Engineer: The target is a Chryseobacterium type II toxin-antitoxin system PemK/MazF family toxin: MSFKRGQIIYHNFILPDKSESDLHPVIILSNESVTDICEMYVGLMITSSDRYAEDLFTFELEEKMILNNKLNKENRFVRLQLIAYFSCKTAQSDVKGTVKDIYMDLILDTQRERVFNEEI

The starting nanobody is: QVQLVESGGGLVQAGGSLRLSCAASGYTSAIQLMGWYRQAPGKERELVAGILVRSGNTYYADSVKGRFTISRDNAKNTVYLQMNSLKPEDTAVYYCAALVYIRGNKWYWGQGTQVTVSS

Here is the predicted structure of the unmutated complex.
Amino acid sequence: MSFKRGQIIYHNFILPDKSESDLHPVIILSNESVTDICEMYVGLMITSSDRYAEDLFTFELEEKMILNNKLNKENRFVRLQLIAYFSCKTAQSDVKGTVKDIYMDLILDTQRERVFNEEI
Amino acid sequence: QVQLVESGGGLVQAGGSLRLSCAASGYTSAIQLMGWYRQAPGKERELVAGILVRSGNTYYADSVKGRFTISRDNAKNTVYLQMNSLKPEDTAVYYCAALVYIRGNKWYWGQGTQVTVSS
Repeated sequence: MSFKRGQIIYHNFILPDKSESDLHPVIILSNESVTDICEMYVGLMITSSDRYAEDLFTFELEEKMILNNKLNKENRFVRLQLIAYFSCKTAQSDVKGTVKDIYMDLILDTQRERVFNEEI
Repeated sequence: QVQLVESGGGLVQAGGSLRLSCAASGYTSAIQLMGWYRQAPGKERELVAGILVRSGNTYYADSVKGRFTISRDNAKNTVYLQMNSLKPEDTAVYYCAALVYIRGNKWYWGQGTQVTVSS
């Protein structure tokens, strides 16, 4: 099964200051060519912790932005700098929702501006 | 603070056209997304069309694609929705919306403008 950009799945995510992984929802950013050619995904971590709700690198993911939403309502903060890559072999097949295209574009624009743009 | 003022609604016969306008004022430099939502009686508010301010990329609901066009006049901070080939199903209150970044996401909404399409 192949996941697409905007789909949310659960996957282990290793936190920067921990040697252990925790299971988190992840939004798939990578396109199908990355998956078809490299057999991998690139995604962003979603967290339930509101500790980071107002920091510069958090995008609030609202229920209206997600089609067929099966996420726990508490998982609503996209961590724009917490990028993961992972193998197709380890990815779960259960899709927890799909972020609508306009909001995927907005997330990517925000990430570029806040994480990668030096002129902030 | 961002303030949004819609205009251009009204009564029109099926097959006709209307053009909605939404003027933004206040702290408009932080607006990232502007768009139009609509709400028919007894239904949830739905996204009709949106435009990303930085890239100019547009989005349309399937039900309006090919009939409606969103555009933006950057100099006037005004967004337009050209609605062609109108159907009775398009009858709703249309709301302008803006998403700005201040401390996280902040949504601003207009007061709404009624569009009524008679058969």

How does it sit?

Analyst: It lies against a target helix. Numbering sequentially along each chain, binder L33, L47 and Y59 gather around target I102, binder Q32 and L52 cover target L106, and binder Y37 and W107 meet target Y103. CDR3 also reaches the target's acidic E54 to E62 stretch. All structures and outcomes here are computed predictions, not measurements.

Engineer: Does binding survive L33H+R54K intact?

Analyst: No, it is predicted to weaken sharply, with no reliable placement. In the baseline, our best design so far, CDR1's L33 touches target I102, and CDR2's R54 forms a salt bridge with target E113. Lysine keeps the charge, so polar histidine beside isoleucine is a plausible cause, though neither mutation is isolated.

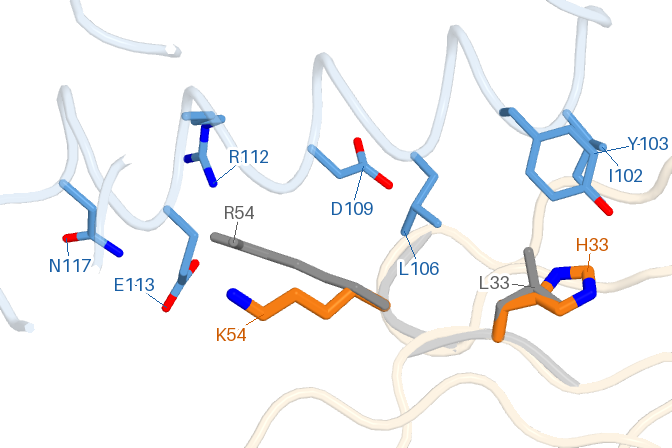
L33H+R54K overlaid on the earlier pose, with old side chains gray, new ones orange, and target residues including I102, R112 and E113 blue. In every panel, a dashed line is a polar contact in that particular model; the text follows the consensus of the predictions, so the two can differ.

Engineer: What consequence does Y59W+Y101F have for binding?

Analyst: Little is predicted, so the baseline stays. In CDR2, W59 keeps target I102 but loses D101. In CDR3, F101 settles against target F59 and T110, and its backbone hydrogen-bonds to R114, which the tyrosine leaned on. Binder N57 gains a hydrogen bond to target D105. Gains and losses may cancel.

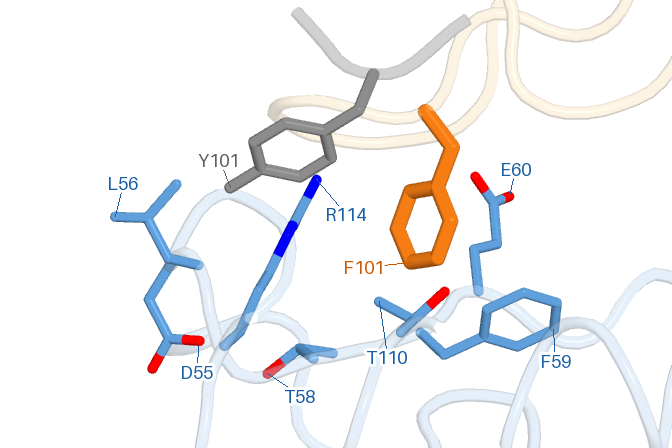
Y101F with target F59, T110 and R114.

Engineer: Would G50F+N105F bind more weakly than the baseline, or more strongly?

Analyst: Far more weakly, the prediction says, and its position is uncertain. CDR2's G50 only grazes target I102, while CDR3's N105 hydrogen-bonds to the backbone of target E60. Phenylalanine could crowd the first site, and its side chain cannot supply that bond at the second.

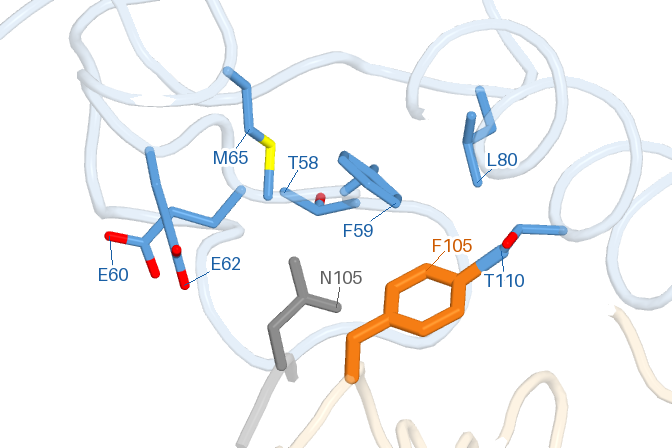
N105F with target F59, E60 and E62.

Engineer: Evaluate L52F against the baseline.

Analyst: It probably underperforms, with no dependable pose predicted. CDR2's L52 rests against target D105 and L106. Phenylalanine is also hydrophobic, so I suspect its larger, rigid ring fits the helix surface poorly.

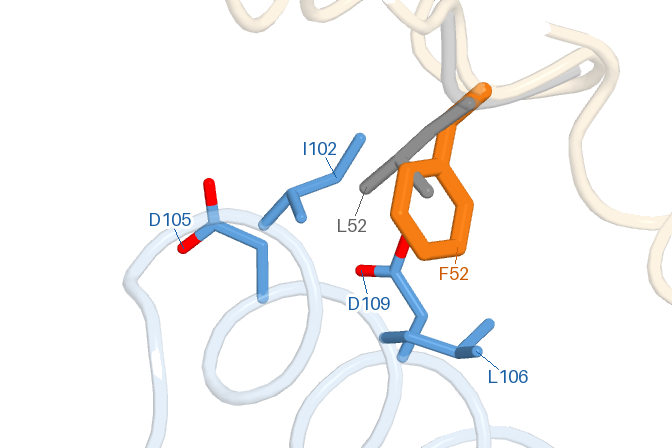
L52F overlaid on the earlier pose, beside target D105 and L106.

Engineer: Does L33F+Y59F undermine what the baseline does well?

Analyst: Yes, predicted binding falls, and the arrangement is unresolved. Both original residues touch target I102, and binder Y59 also meets D101. Extra bulk at 33 or the missing hydroxyl at 59 could be responsible.

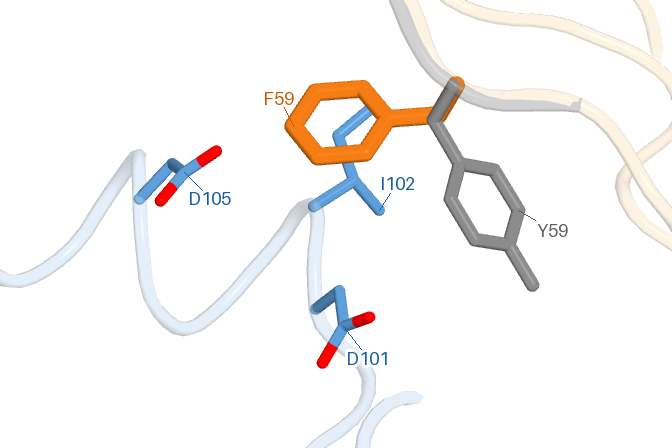
Y59F overlaid on the earlier pose, near target D101, I102 and D105.

Engineer: Does binding come through L52Q intact?

Analyst: No, it is expected to weaken greatly, and no clear pose emerges. Glutamine puts a polar amide where leucine meets target D105 and L106. Together with L52F, this suggests the site needs both leucine's shape and its nonpolar character.

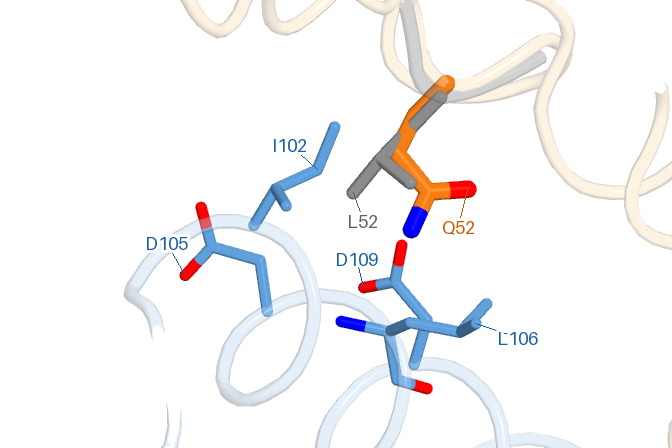
L52Q overlaid on the earlier pose, with target D105, L106 and D109.

Engineer: What does G50K+R54M do to binding?

Analyst: Modelled binding becomes much weaker, without a trustworthy placement. Lysine adds a long, charged chain near hydrophobic target I102. Methionine removes binder R54's positive charge from beside target R112, but also forfeits the salt bridge to E113. Either mutation might hurt.

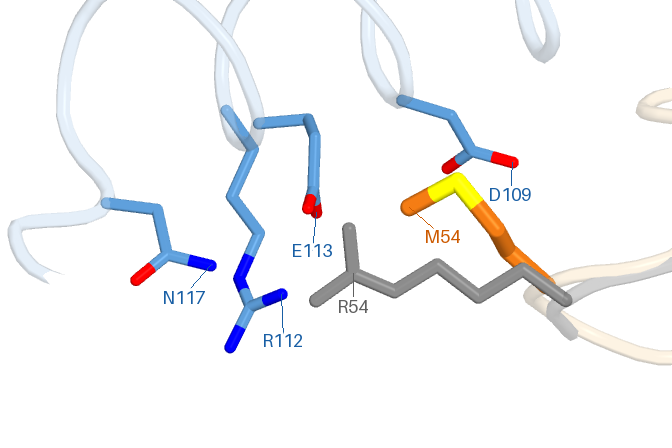
R54M overlaid on the earlier pose, near target R112 and E113.

Engineer: Would the N105E variant bind more weakly or more strongly?

Analyst: Much more weakly by prediction, with too uncertain a pose to read contacts. Asparagine can donate a hydrogen bond to the backbone of target E60. Glutamate's side chain cannot, and target E60 and E62 probably repel its charge.

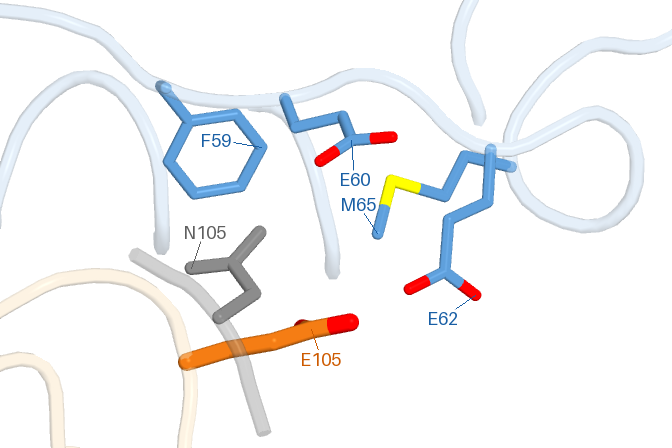
N105E with target E60 and E62.

Engineer: Assess G50S+Y59F relative to the baseline.

Analyst: It is predicted to underperform and finds no convincing placement. Even serine may crowd the gap between binder G50 and target I102, or binder Y59's hydroxyl may matter near target D101. The pair leaves that open, and the starting design remains the baseline.

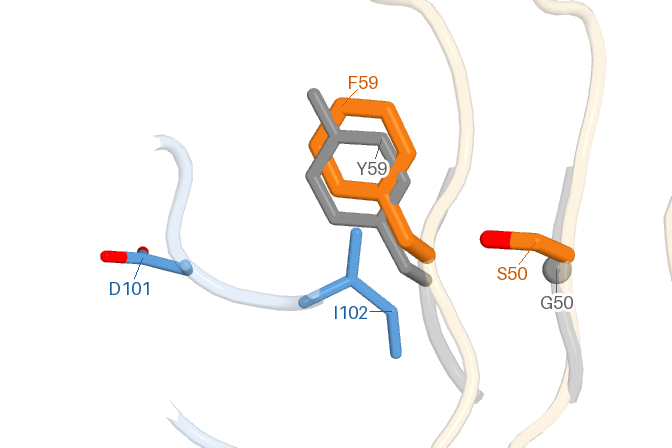
G50S+Y59F with target D101 and I102.

Engineer: Does Q32M+N57K undermine the baseline's strengths?

Analyst: No, it builds on them with better predicted binding and becomes the baseline. CDR2's N57 hardly reaches target D105, whereas the longer, positive lysine lies against it and forms a salt bridge. In CDR1, M32 only brushes target L106 and T110, where Q32 sat against L106. The salt bridge seems the likelier explanation, but the mutations are not separated.

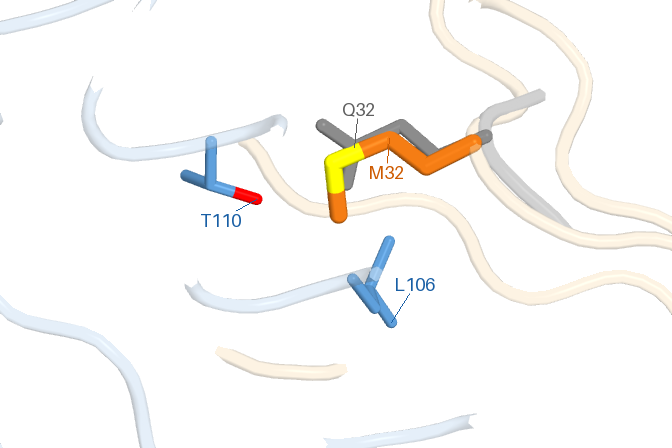
Q32M with target L106 and T110.

Engineer: Does binding survive Y101L?

Analyst: Yes, and it is predicted to improve, so Y101L is carried forward. In the current baseline, binder Y101 lies along target T58, F59 and E60, hydrogen-bonding to T58's backbone. Leucine keeps F59, reaches L106 and T110, and bonds through its own backbone to R114. A better nonpolar fit against the helix may outweigh binder N105's lost contacts with target E60 and E62.

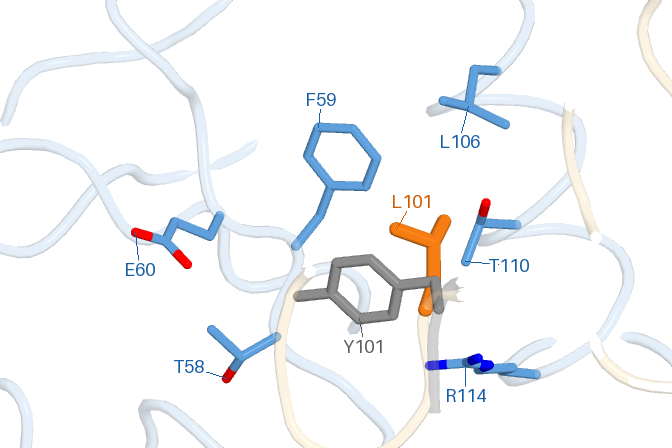
Y101L with target F59, L106, T110 and R114.

Engineer: What follows for binding from L33Y+L101F?

Analyst: Computed binding becomes weaker. Binder Y33 adds target L106 to I102, while F101 gains target L56 and T58 but leaves L106. Binder L47 loses target I102, and binder N105 loses a hydrogen bond to target E62. The rings may displace their neighbours, but with gains elsewhere too, the contacts give no clear explanation.

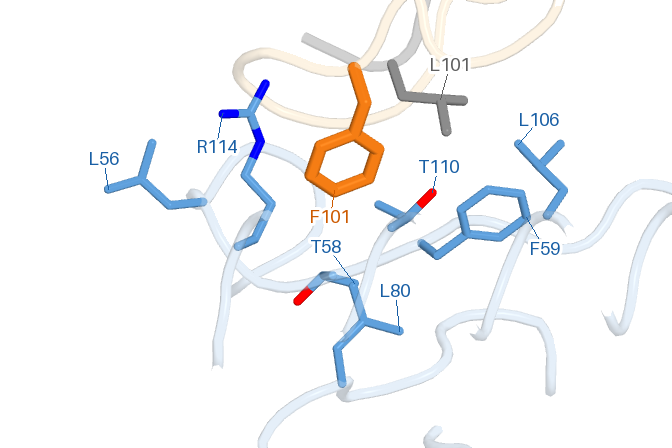
L101F with target L56, T58, F59 and R114.

Engineer: Would W107T weaken binding or strengthen it?

Analyst: Weaken it, according to the prediction. CDR3's W107 spreads across target E62, K64 and Y103. Threonine keeps the hydrogen bond to E62 and adds one to K64, but loses that packing, and binder L101 slips off target F59 and L106. A small polar group apparently cannot replace the broad ring.

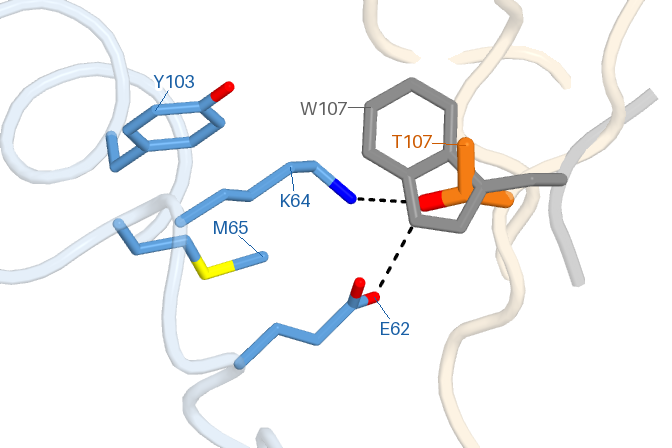
W107T with target E62, K64 and Y103.

Engineer: Evaluate how S55G+Y59F compares with the baseline.

Analyst: It probably underperforms by a wide margin, and the predicted pose is unreliable. In the baseline, CDR2's S55 and Y59 hydrogen-bond to target D109 and D105 respectively. Removing both hydroxyls plausibly costs those bonds, and glycine may loosen the loop.

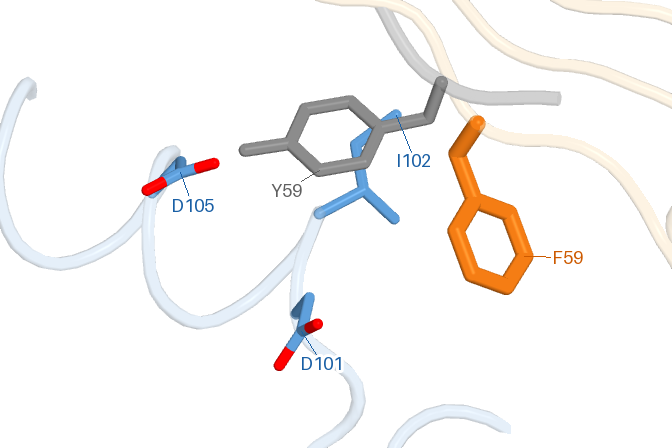
Y59F with target D101, I102 and D105.

Engineer: Does M34E+L99N undercut what the baseline achieves?

Analyst: No, predicted binding improves, making this the baseline. CDR3's N99 sits against target L106, which L99 only skimmed. CDR1's position 34 has no lasting target contact before or after. Binder Y37 gains target K64, and binder L101 trades target F59 for E113. Yet binder S55 loses its hydrogen bond, and R54 loses its salt bridge and nears the like-charged target R112. These contacts do not readily explain the gain or show which mutation supplies it.

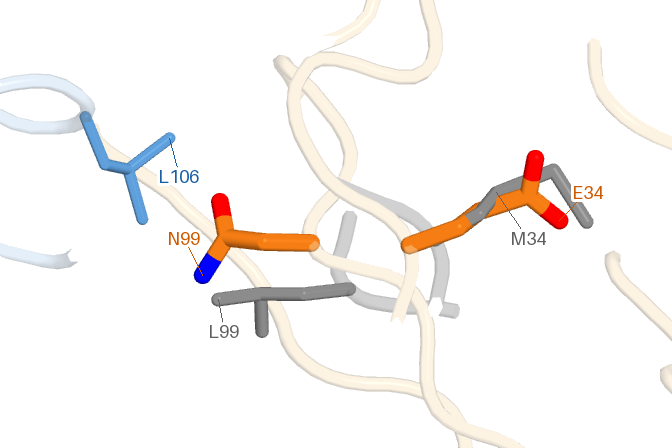
M34E+L99N with target L106.

Engineer: Does binding stay intact with L33V?

Analyst: No, it is predicted to drop steeply. Valine touches target I102 and L106, just as leucine does here. Elsewhere, despite some gains, binder Y37 loses target K64, binder L52 loses target L106, and binder N105 loses the bond to target E60's backbone that it makes in this baseline. The shorter, beta-branched chain may shift how the nanobody sits.

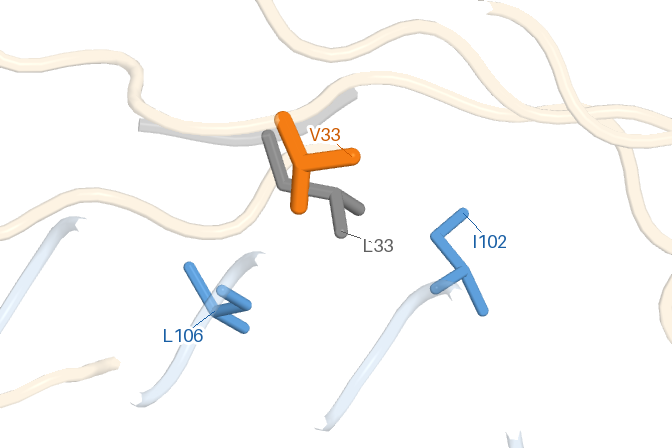
L33V with target I102 and L106.

Engineer: Which design comes out best overall?

Analyst: The one carrying Q32M+M34E+N57K+L99N+Y101L, predicted to bind far better than the start, with a confidently modelled interface: QVQLVESGGGLVQAGGSLRLSCAASGYTSAIMLEGWYRQAPGKERELVAGILVRSGKTYYADSVKGRFTISRDNAKNTVYLQMNSLKPEDTAVYYCAANVLIRGNKWYWGQGTQVTVSS

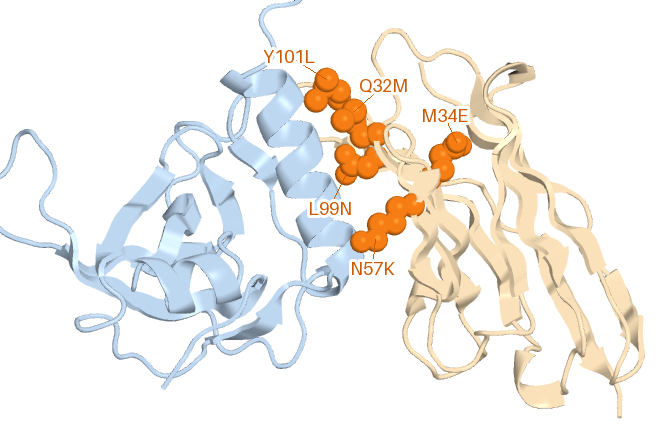
The whole final complex, with the target pale blue, the binder pale orange, and side chains that differ from the start as orange spheres.

Engineer: What does this target want from a binder?

Analyst: The predictions favor medium-sized nonpolar side chains against its helix. Binder L33, L47 and L52 cover the patch formed by target I102 and L106, and leucine beats tyrosine at binder 101, ending up near target E113 and R114. A broad aromatic is favored at binder 107, over target K64, M65 and Y103.

Around that core, they favor positive charges and hydrogen-bond donors facing acidic regions: binder K57 and Y59 at target D105, binder R103 at target E54, and binder N105 at target E60's backbone. Binder M32, E34, K57 and N99 arrive in pairs, so their individual value is unknown.

They disfavor valine at binder 33, phenylalanine or glutamine at 52, glutamate at 105 and threonine at 107. Every variant that enlarges G50, puts a ring at 33 or includes Y59F also fares worse, though always alongside another mutation, so those warnings are less certain.